Biochemist: The target is a ribosylnicotinamide kinase from Pseudomonadota: MTSICFHGAESTGKTVLIRQLAEEYGCPWVPEYGRTYAEERGTDFSMDDLLAIARGQDEAMQEAAQQAPALLMLDTDPLMTAAWAQMLFGEIPDELLSYPKADHYLLFEPDVPWKGDGTRMFGADDARHRFATIAEDMLVRTKVPFTRVSGGWRDREIQARDAIAARVAGAGEDRVDV

The starting design is a 71-residue minibinder: MSEEELREVLRGMVERASRLAVGEEARRFFRIVRRIIRRGKLEQLRRLRRLLTRAFMFGEWDEEAFRRLTQ

Modelled complex:
């Protein structure tokens, strides 16, 4: 099984792409649990809420992995919850960094297209870029393998396809037929 | 969460969000946000926290809701 985690702050663009690619590859994907959690309970999170989100996300991933799919796509995992903990509280419980990791991460960088459409979310864009830096730090400090995904929609789709194809091909090459 | 606990949470979020901010537009934005944190009532602080949290976690920004907080 090869697992690919879609990581980054741009959940709308990221979620659309993971749905499209999962359908194309015919593989399962695990939705972002934190959004569902927030829609039901609001965004007045305590640290206990973040710990619950991470456990729920990991449980969903473990359940999907038990089906032993050749390819599994994750719309975030507990490393993204760790980024939220850092941003919201300035601390990261060790538990958030200790969950099982995906085989590869796609780091979705904030898109600069807001400048291109003439509309800019003043200050909010800076906050999103700062949060994207924190999200990247979770990948770097845990030493997981990742590929950056950036630019326009077409570029992001191509970059994601290429990275997934390389990981799937590499997984086949690493296996020894008996 | 008490009003003062919520101010402290918001101050921390803004400090972390503004650490790498550059340019006059970003500095102006964070000045406005810090003023809301300093002077806001509990419900205004809850609304600000929701706005910032949604921006950080989901990349969503409700500009109209933000403008209401500055009035």
């Amino acid at each position: 099984m090869t697992s690919i985690c879609f990581h980054g702050a741009e959940s709308t663009g990221k979620t659309v792409l993971i749905r499209q690619l999962a359908e194309e590859y015919g593989c399962p994907w695990v939705p972002e649990y934190g959004r569902t959690y927030a829609e039901e309970r609001g965004t007045d999170f305590s640290m206990d809420d973040l710990l619950a989100i991470a456990r729920g996300q990991d449980e969903a991933m473990q359940e999907a992995a038990q089906q032993a799919p050749a390819l599994l796509m994750l719309d975030t995992d507990p490393l993204m919850t760790a980024a939220w903990a850092q941003m919201l509280f300035g601390e990261i419980p060790d538990e958030l960094l200790s969950y099982p990791k995906a085989d590869h991460y796609l780091l979705f960088e904030p898109d600069v297209p807001w400048k291109g459409d003439g509309t800019r979310m003043f200050g909010a864009d800076d906050a999103r870029h700062r949060f994207a830096t924190i999200a990247e730090d979770m990948l770097v400090r845990t030493k997981v393998p990742f590929t950056r995904v950036s630019g326009g929609w077409r570029d992001r789709e191509i970059q994601a396809r290429d990275a997934i194809a390389a990981r799937v091909a590499g997984a086949g090459e690493d296996r020894v037929d008996v | 969460m008490s009003e003062e606990e919520l101010r402290e949470v918001l101050r921390g979020m803004v400090e972390r969000a503004s650490r790498l901010a550059v340019g006059e537009e970003a500095r102006r934005f964070f000045r406005i946000v810090r003023r809301i944190i300093r002077r806001g009532k509990l419900e205004q602080l809850r609304r600000l926290r929701r706005l910032l949290t949604r921006a950080f976690m989901f990349g969503e920004w409700d500009e109209e809701a933000f403008r209401r907080l500055t009035q």

What is the site like?

Structural biologist: The target offers hydrophobic side chains, including F45, W84, L88, M121 and F122, alongside charged R35, D44 and R130. All three binder helices touch it. Every structure and binding change here is a computational prediction, not an observation.

Biochemist: Does M13W make the binder stickier?

Structural biologist: No, it is predicted to be far less sticky. M13, in binder helix 1, rests against target L88. The variant has no reliable placement; perhaps rigid tryptophan cannot fit where flexible methionine does.

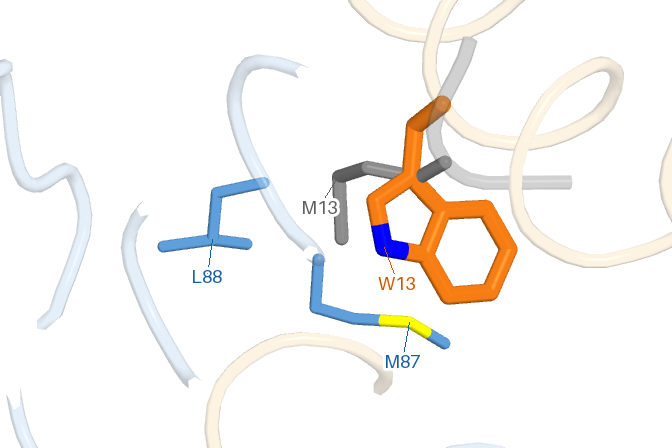
M13W near target M87 and L88, with the old side chain gray, the new one orange and target residues blue. Throughout, dashed lines are the polar contacts of just the one model drawn; only those that persist from model to model count as bonds in the text.

Biochemist: Is W61M a gain or a loss?

Structural biologist: A predicted loss. W61, in the loop after binder helix 3, touches target M121 and A124. With methionine the complex is uncertain, suggesting that the broad ring matters.

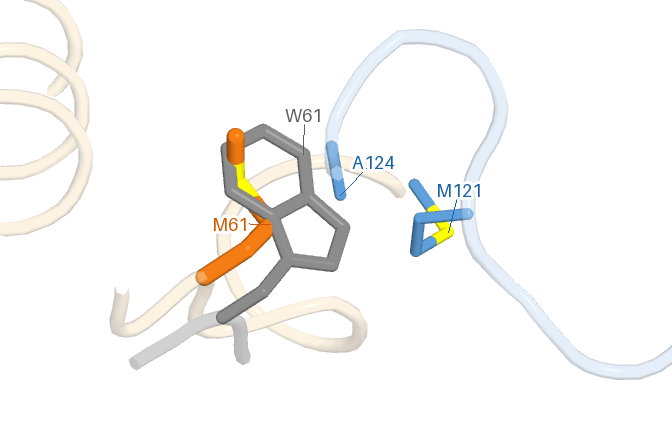
W61M with target M121 and A124.

Biochemist: Is R19E a poorer binder than the parent?

Structural biologist: No, it is modelled as about equivalent. In helix 1, glutamate turns a like-charge pairing with target R130 into a salt bridge. However, binder R16 loses its backbone hydrogen bond to R130, possibly offsetting that. The parent stays.

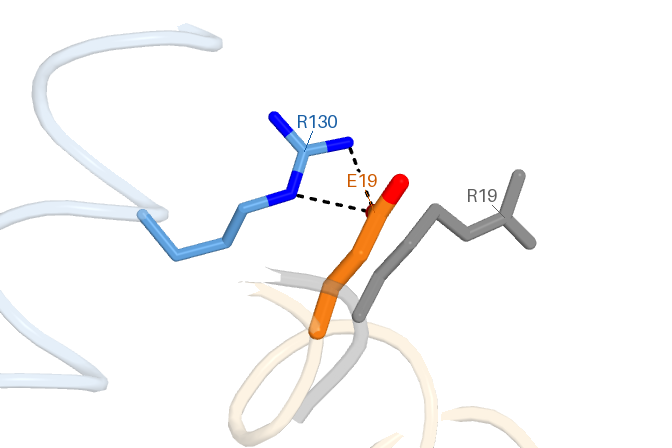
R19E with target R130.

Biochemist: How would you classify M57H for affinity?

Structural biologist: Strongly affinity-reducing, by prediction. M57, in helix 3, nestles against target F45 and W84. Histidine yields no dependable complex, probably because a polar ring suits those aromatic neighbours poorly.

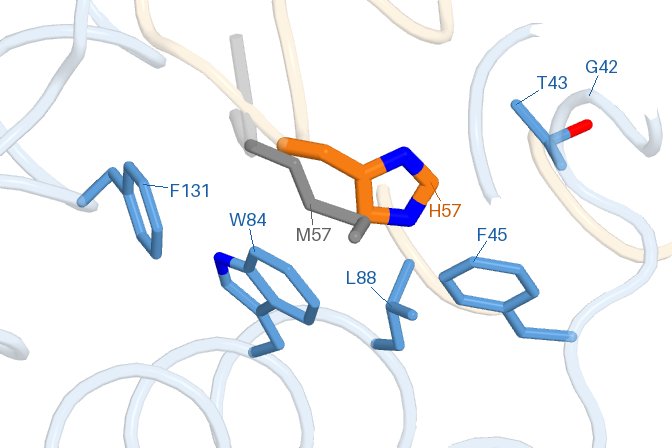
M57H with target F45, W84, L88 and F131.

Biochemist: Is E25W going to bind worse?

Structural biologist: Yes, worse in the prediction. Both side chains touch target F122 from helix 2, so the contacts don't explain the drop.

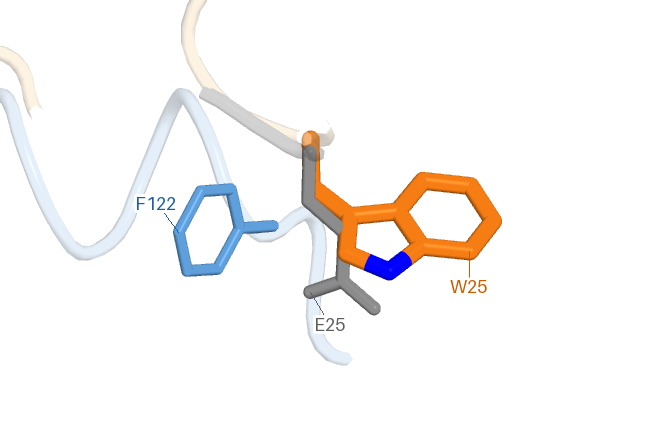
E25W with target F122.

Biochemist: Does R50A make it stickier?

Structural biologist: Yes, it is expected to be stickier. R50, in helix 3, only grazes target T43. Alanine lies against target D44 and hydrogen-bonds to T43 through its backbone. Binder R46 gains a salt bridge to D44, and binder V9 reaches target F89. Removing bulk may let the helix settle closer. This becomes the parent.

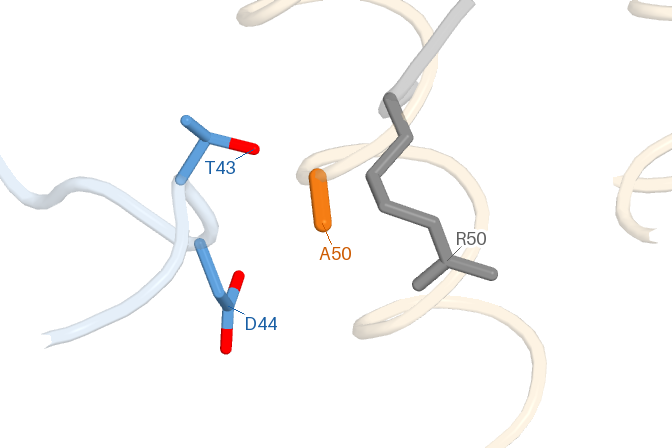
R50A with target T43 and D44.

Biochemist: Gain or loss for R49K?

Structural biologist: A computed loss. Lysine keeps this helix 3 position's salt bridge to target D44 and hydrogen bond to the target F45 backbone. But it no longer nestles against D44, nor does binder R46, and V9 leaves target F89. Arginine's shape seems to matter beyond its charge.

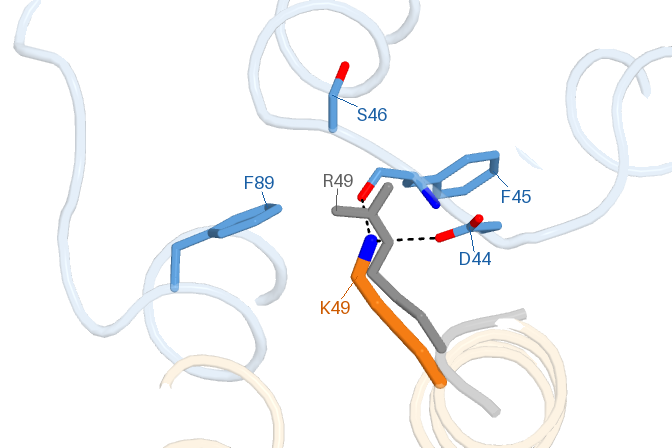
R49K with target D44, F45, S46 and F89.

Biochemist: Is A50L poorer than the parent?

Structural biologist: Yes, predicted to be far poorer. Alanine fits against target T43 and D44, whereas leucine leaves the binder without a convincing position. Since alanine also beats arginine, space here is probably tight.

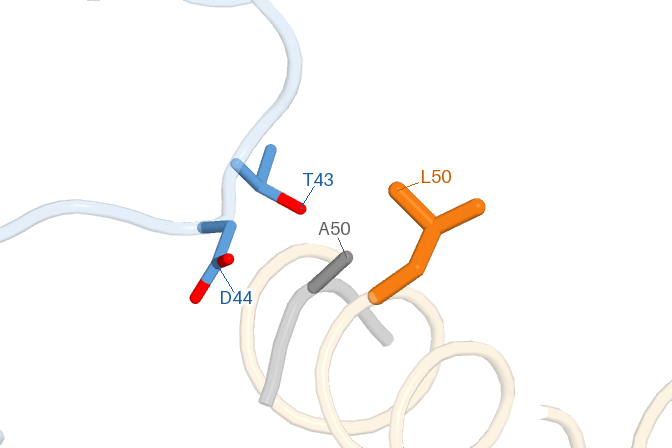
A50L with target T43 and D44.

Biochemist: How does F58R classify?

Structural biologist: As sharply reducing predicted affinity. F58, in helix 3, covers target G34, R35, A38 and T43. The variant cannot be placed confidently. Arginine removes the phenyl ring and may also repel R35.

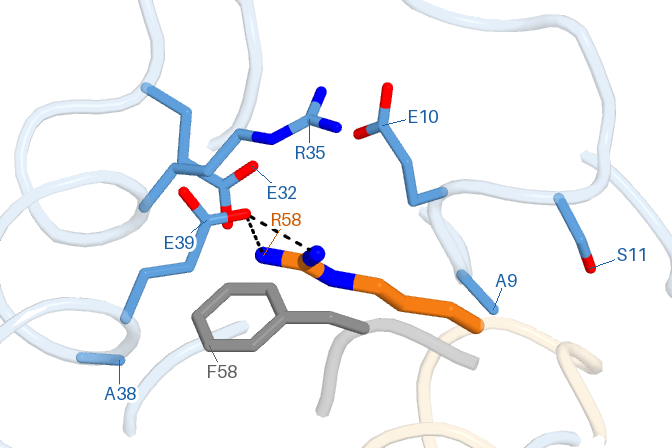
F58R with target E32, R35, A38 and E39.

Biochemist: Will T53I bind worse?

Structural biologist: Yes, far worse, as modelled. T53, in helix 3, meets target T43, F45 and L88. Isoleucine loses F45, while the R46 salt bridge to target D44 and the V9 contact with target F89 disappear. The larger side chain may nudge the helix out of place.

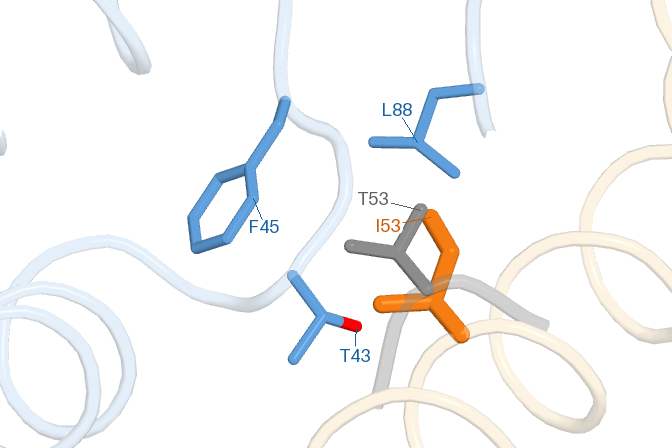
T53I with target T43, F45 and L88.

Biochemist: Does F58Q make it stickier?

Structural biologist: No, much less sticky by prediction. Glutamine abandons phenylalanine's partners for target E10, W84 and S11. The binder shifts, breaking the R46 salt bridge and A50 hydrogen bond. Neutral glutamine fares badly just as arginine does, so the missing ring is the likelier shared cause.

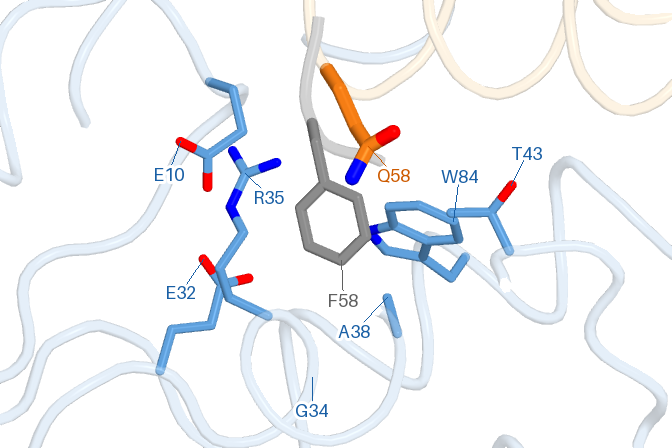
F58Q with target E10, G34, R35, A38, T43 and W84.

Biochemist: Is R19E a gain or a loss on the parent carrying R50A?

Structural biologist: A predicted gain. The salt bridge to target R130 again replaces like charges. Binder E25 and F30 reach target F122 and G123, while binder A55 and F56 leave F122. Charge pairing plausibly helps, though the contacts don't settle why it helps only now. The parent now carries both mutations.

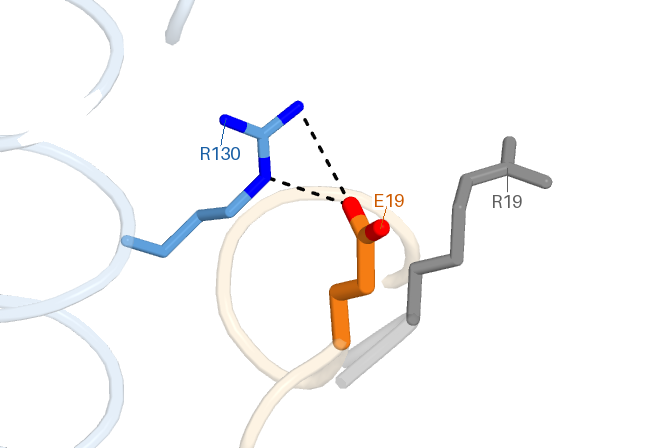
R19E with target R130.

Biochemist: Is R54H a poorer binder than that parent?

Structural biologist: Yes, it is computed to be much poorer. Both residues touch target T43 from helix 3, but binder V9, L20 and F30 lose target F89, H129 and G123, respectively. The local contact doesn't account for those distant losses.

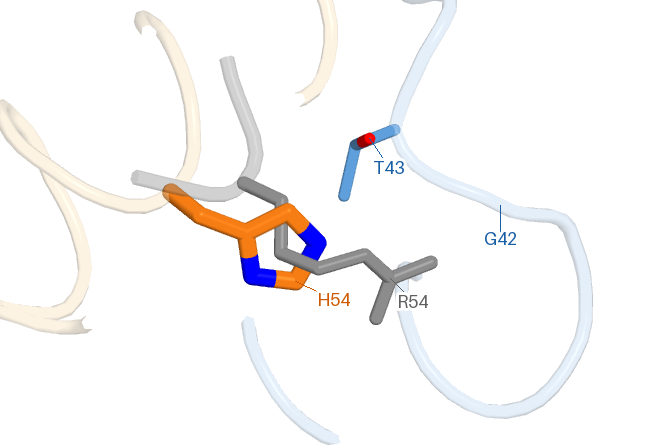
R54H with target G42 and T43.

Biochemist: Where does W61L fall for affinity?

Structural biologist: It is predicted to reduce it greatly. Tryptophan spans target T119 and M121 in this parent, while leucine keeps only M121, and binder A55 loses M121. As with methionine, a smaller hydrophobic group seems unable to replace the ring.

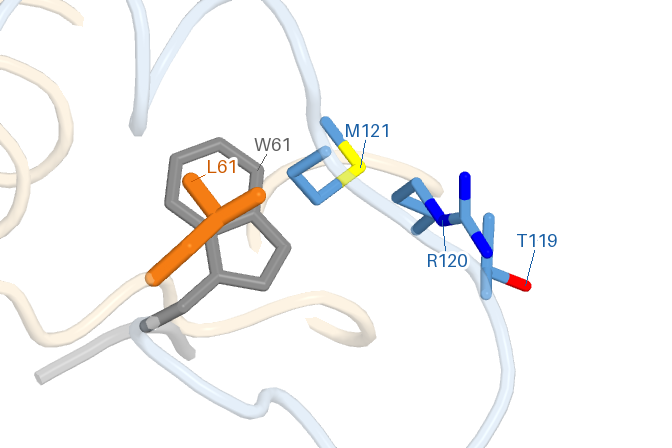
W61L with target T119, R120 and M121.

Biochemist: Is A55F going to bind worse?

Structural biologist: No, it is expected to bind better. From helix 3, alanine touches only target M121, whereas phenylalanine also reaches target W114 and A124. Binder F56 gains target F131, and the binder's G59 backbone hydrogen-bonds to W114. The ring apparently fills spare hydrophobic space, and the mutation is kept.

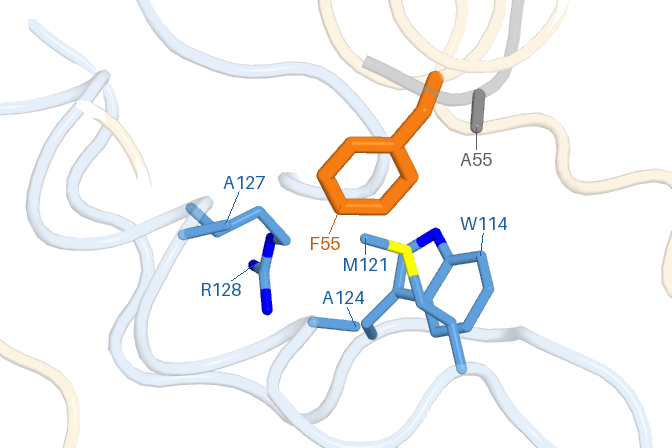
A55F with target W114, M121 and A124.

Biochemist: Which design is best overall?

Structural biologist: The one combining R19E, R50A and A55F, predicted to bind far better than the start, with a confidently modelled interface: MSEEELREVLRGMVERASELAVGEEARRFFRIVRRIIRRGKLEQLRRLRALLTRFFMFGEWDEEAFRRLTQ

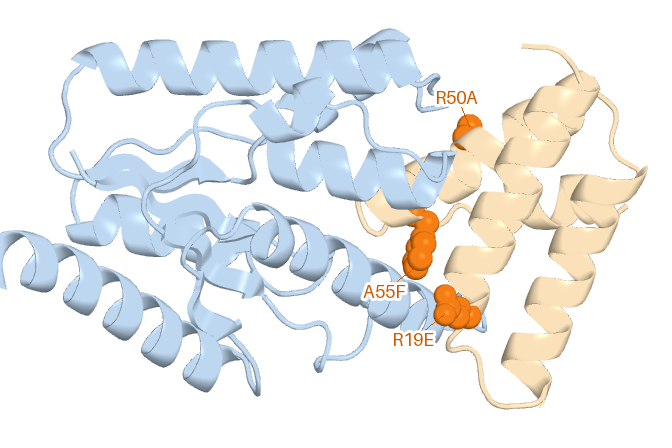
The final complex, with the target pale blue, the binder pale orange and side chains that differ from the start as orange spheres.

Biochemist: What does this target want from a binder?

Structural biologist: The predictions favor an interface carried mainly by helix 3 and the following loop. They favor aromatic rings at binder positions 55, 58 and 61: F55 and W61 against target W114 and M121, and F58 over target G34, R35 and A38. Flexible methionines suit position 57, against target F45 and W84, and position 13, against target L88.

Beside target T43 and D44, they favor small A50 and T53, with R46 and R49 pairing with D44. E19 complements target R130, though its benefit appears only with A50 present. R54 and E25 are worth retaining, for less clear reasons.

They argue against extra bulk at 13, 50 and 53, polar replacements at 57 and 58, smaller side chains at 61, and treating lysine as interchangeable with arginine at 49.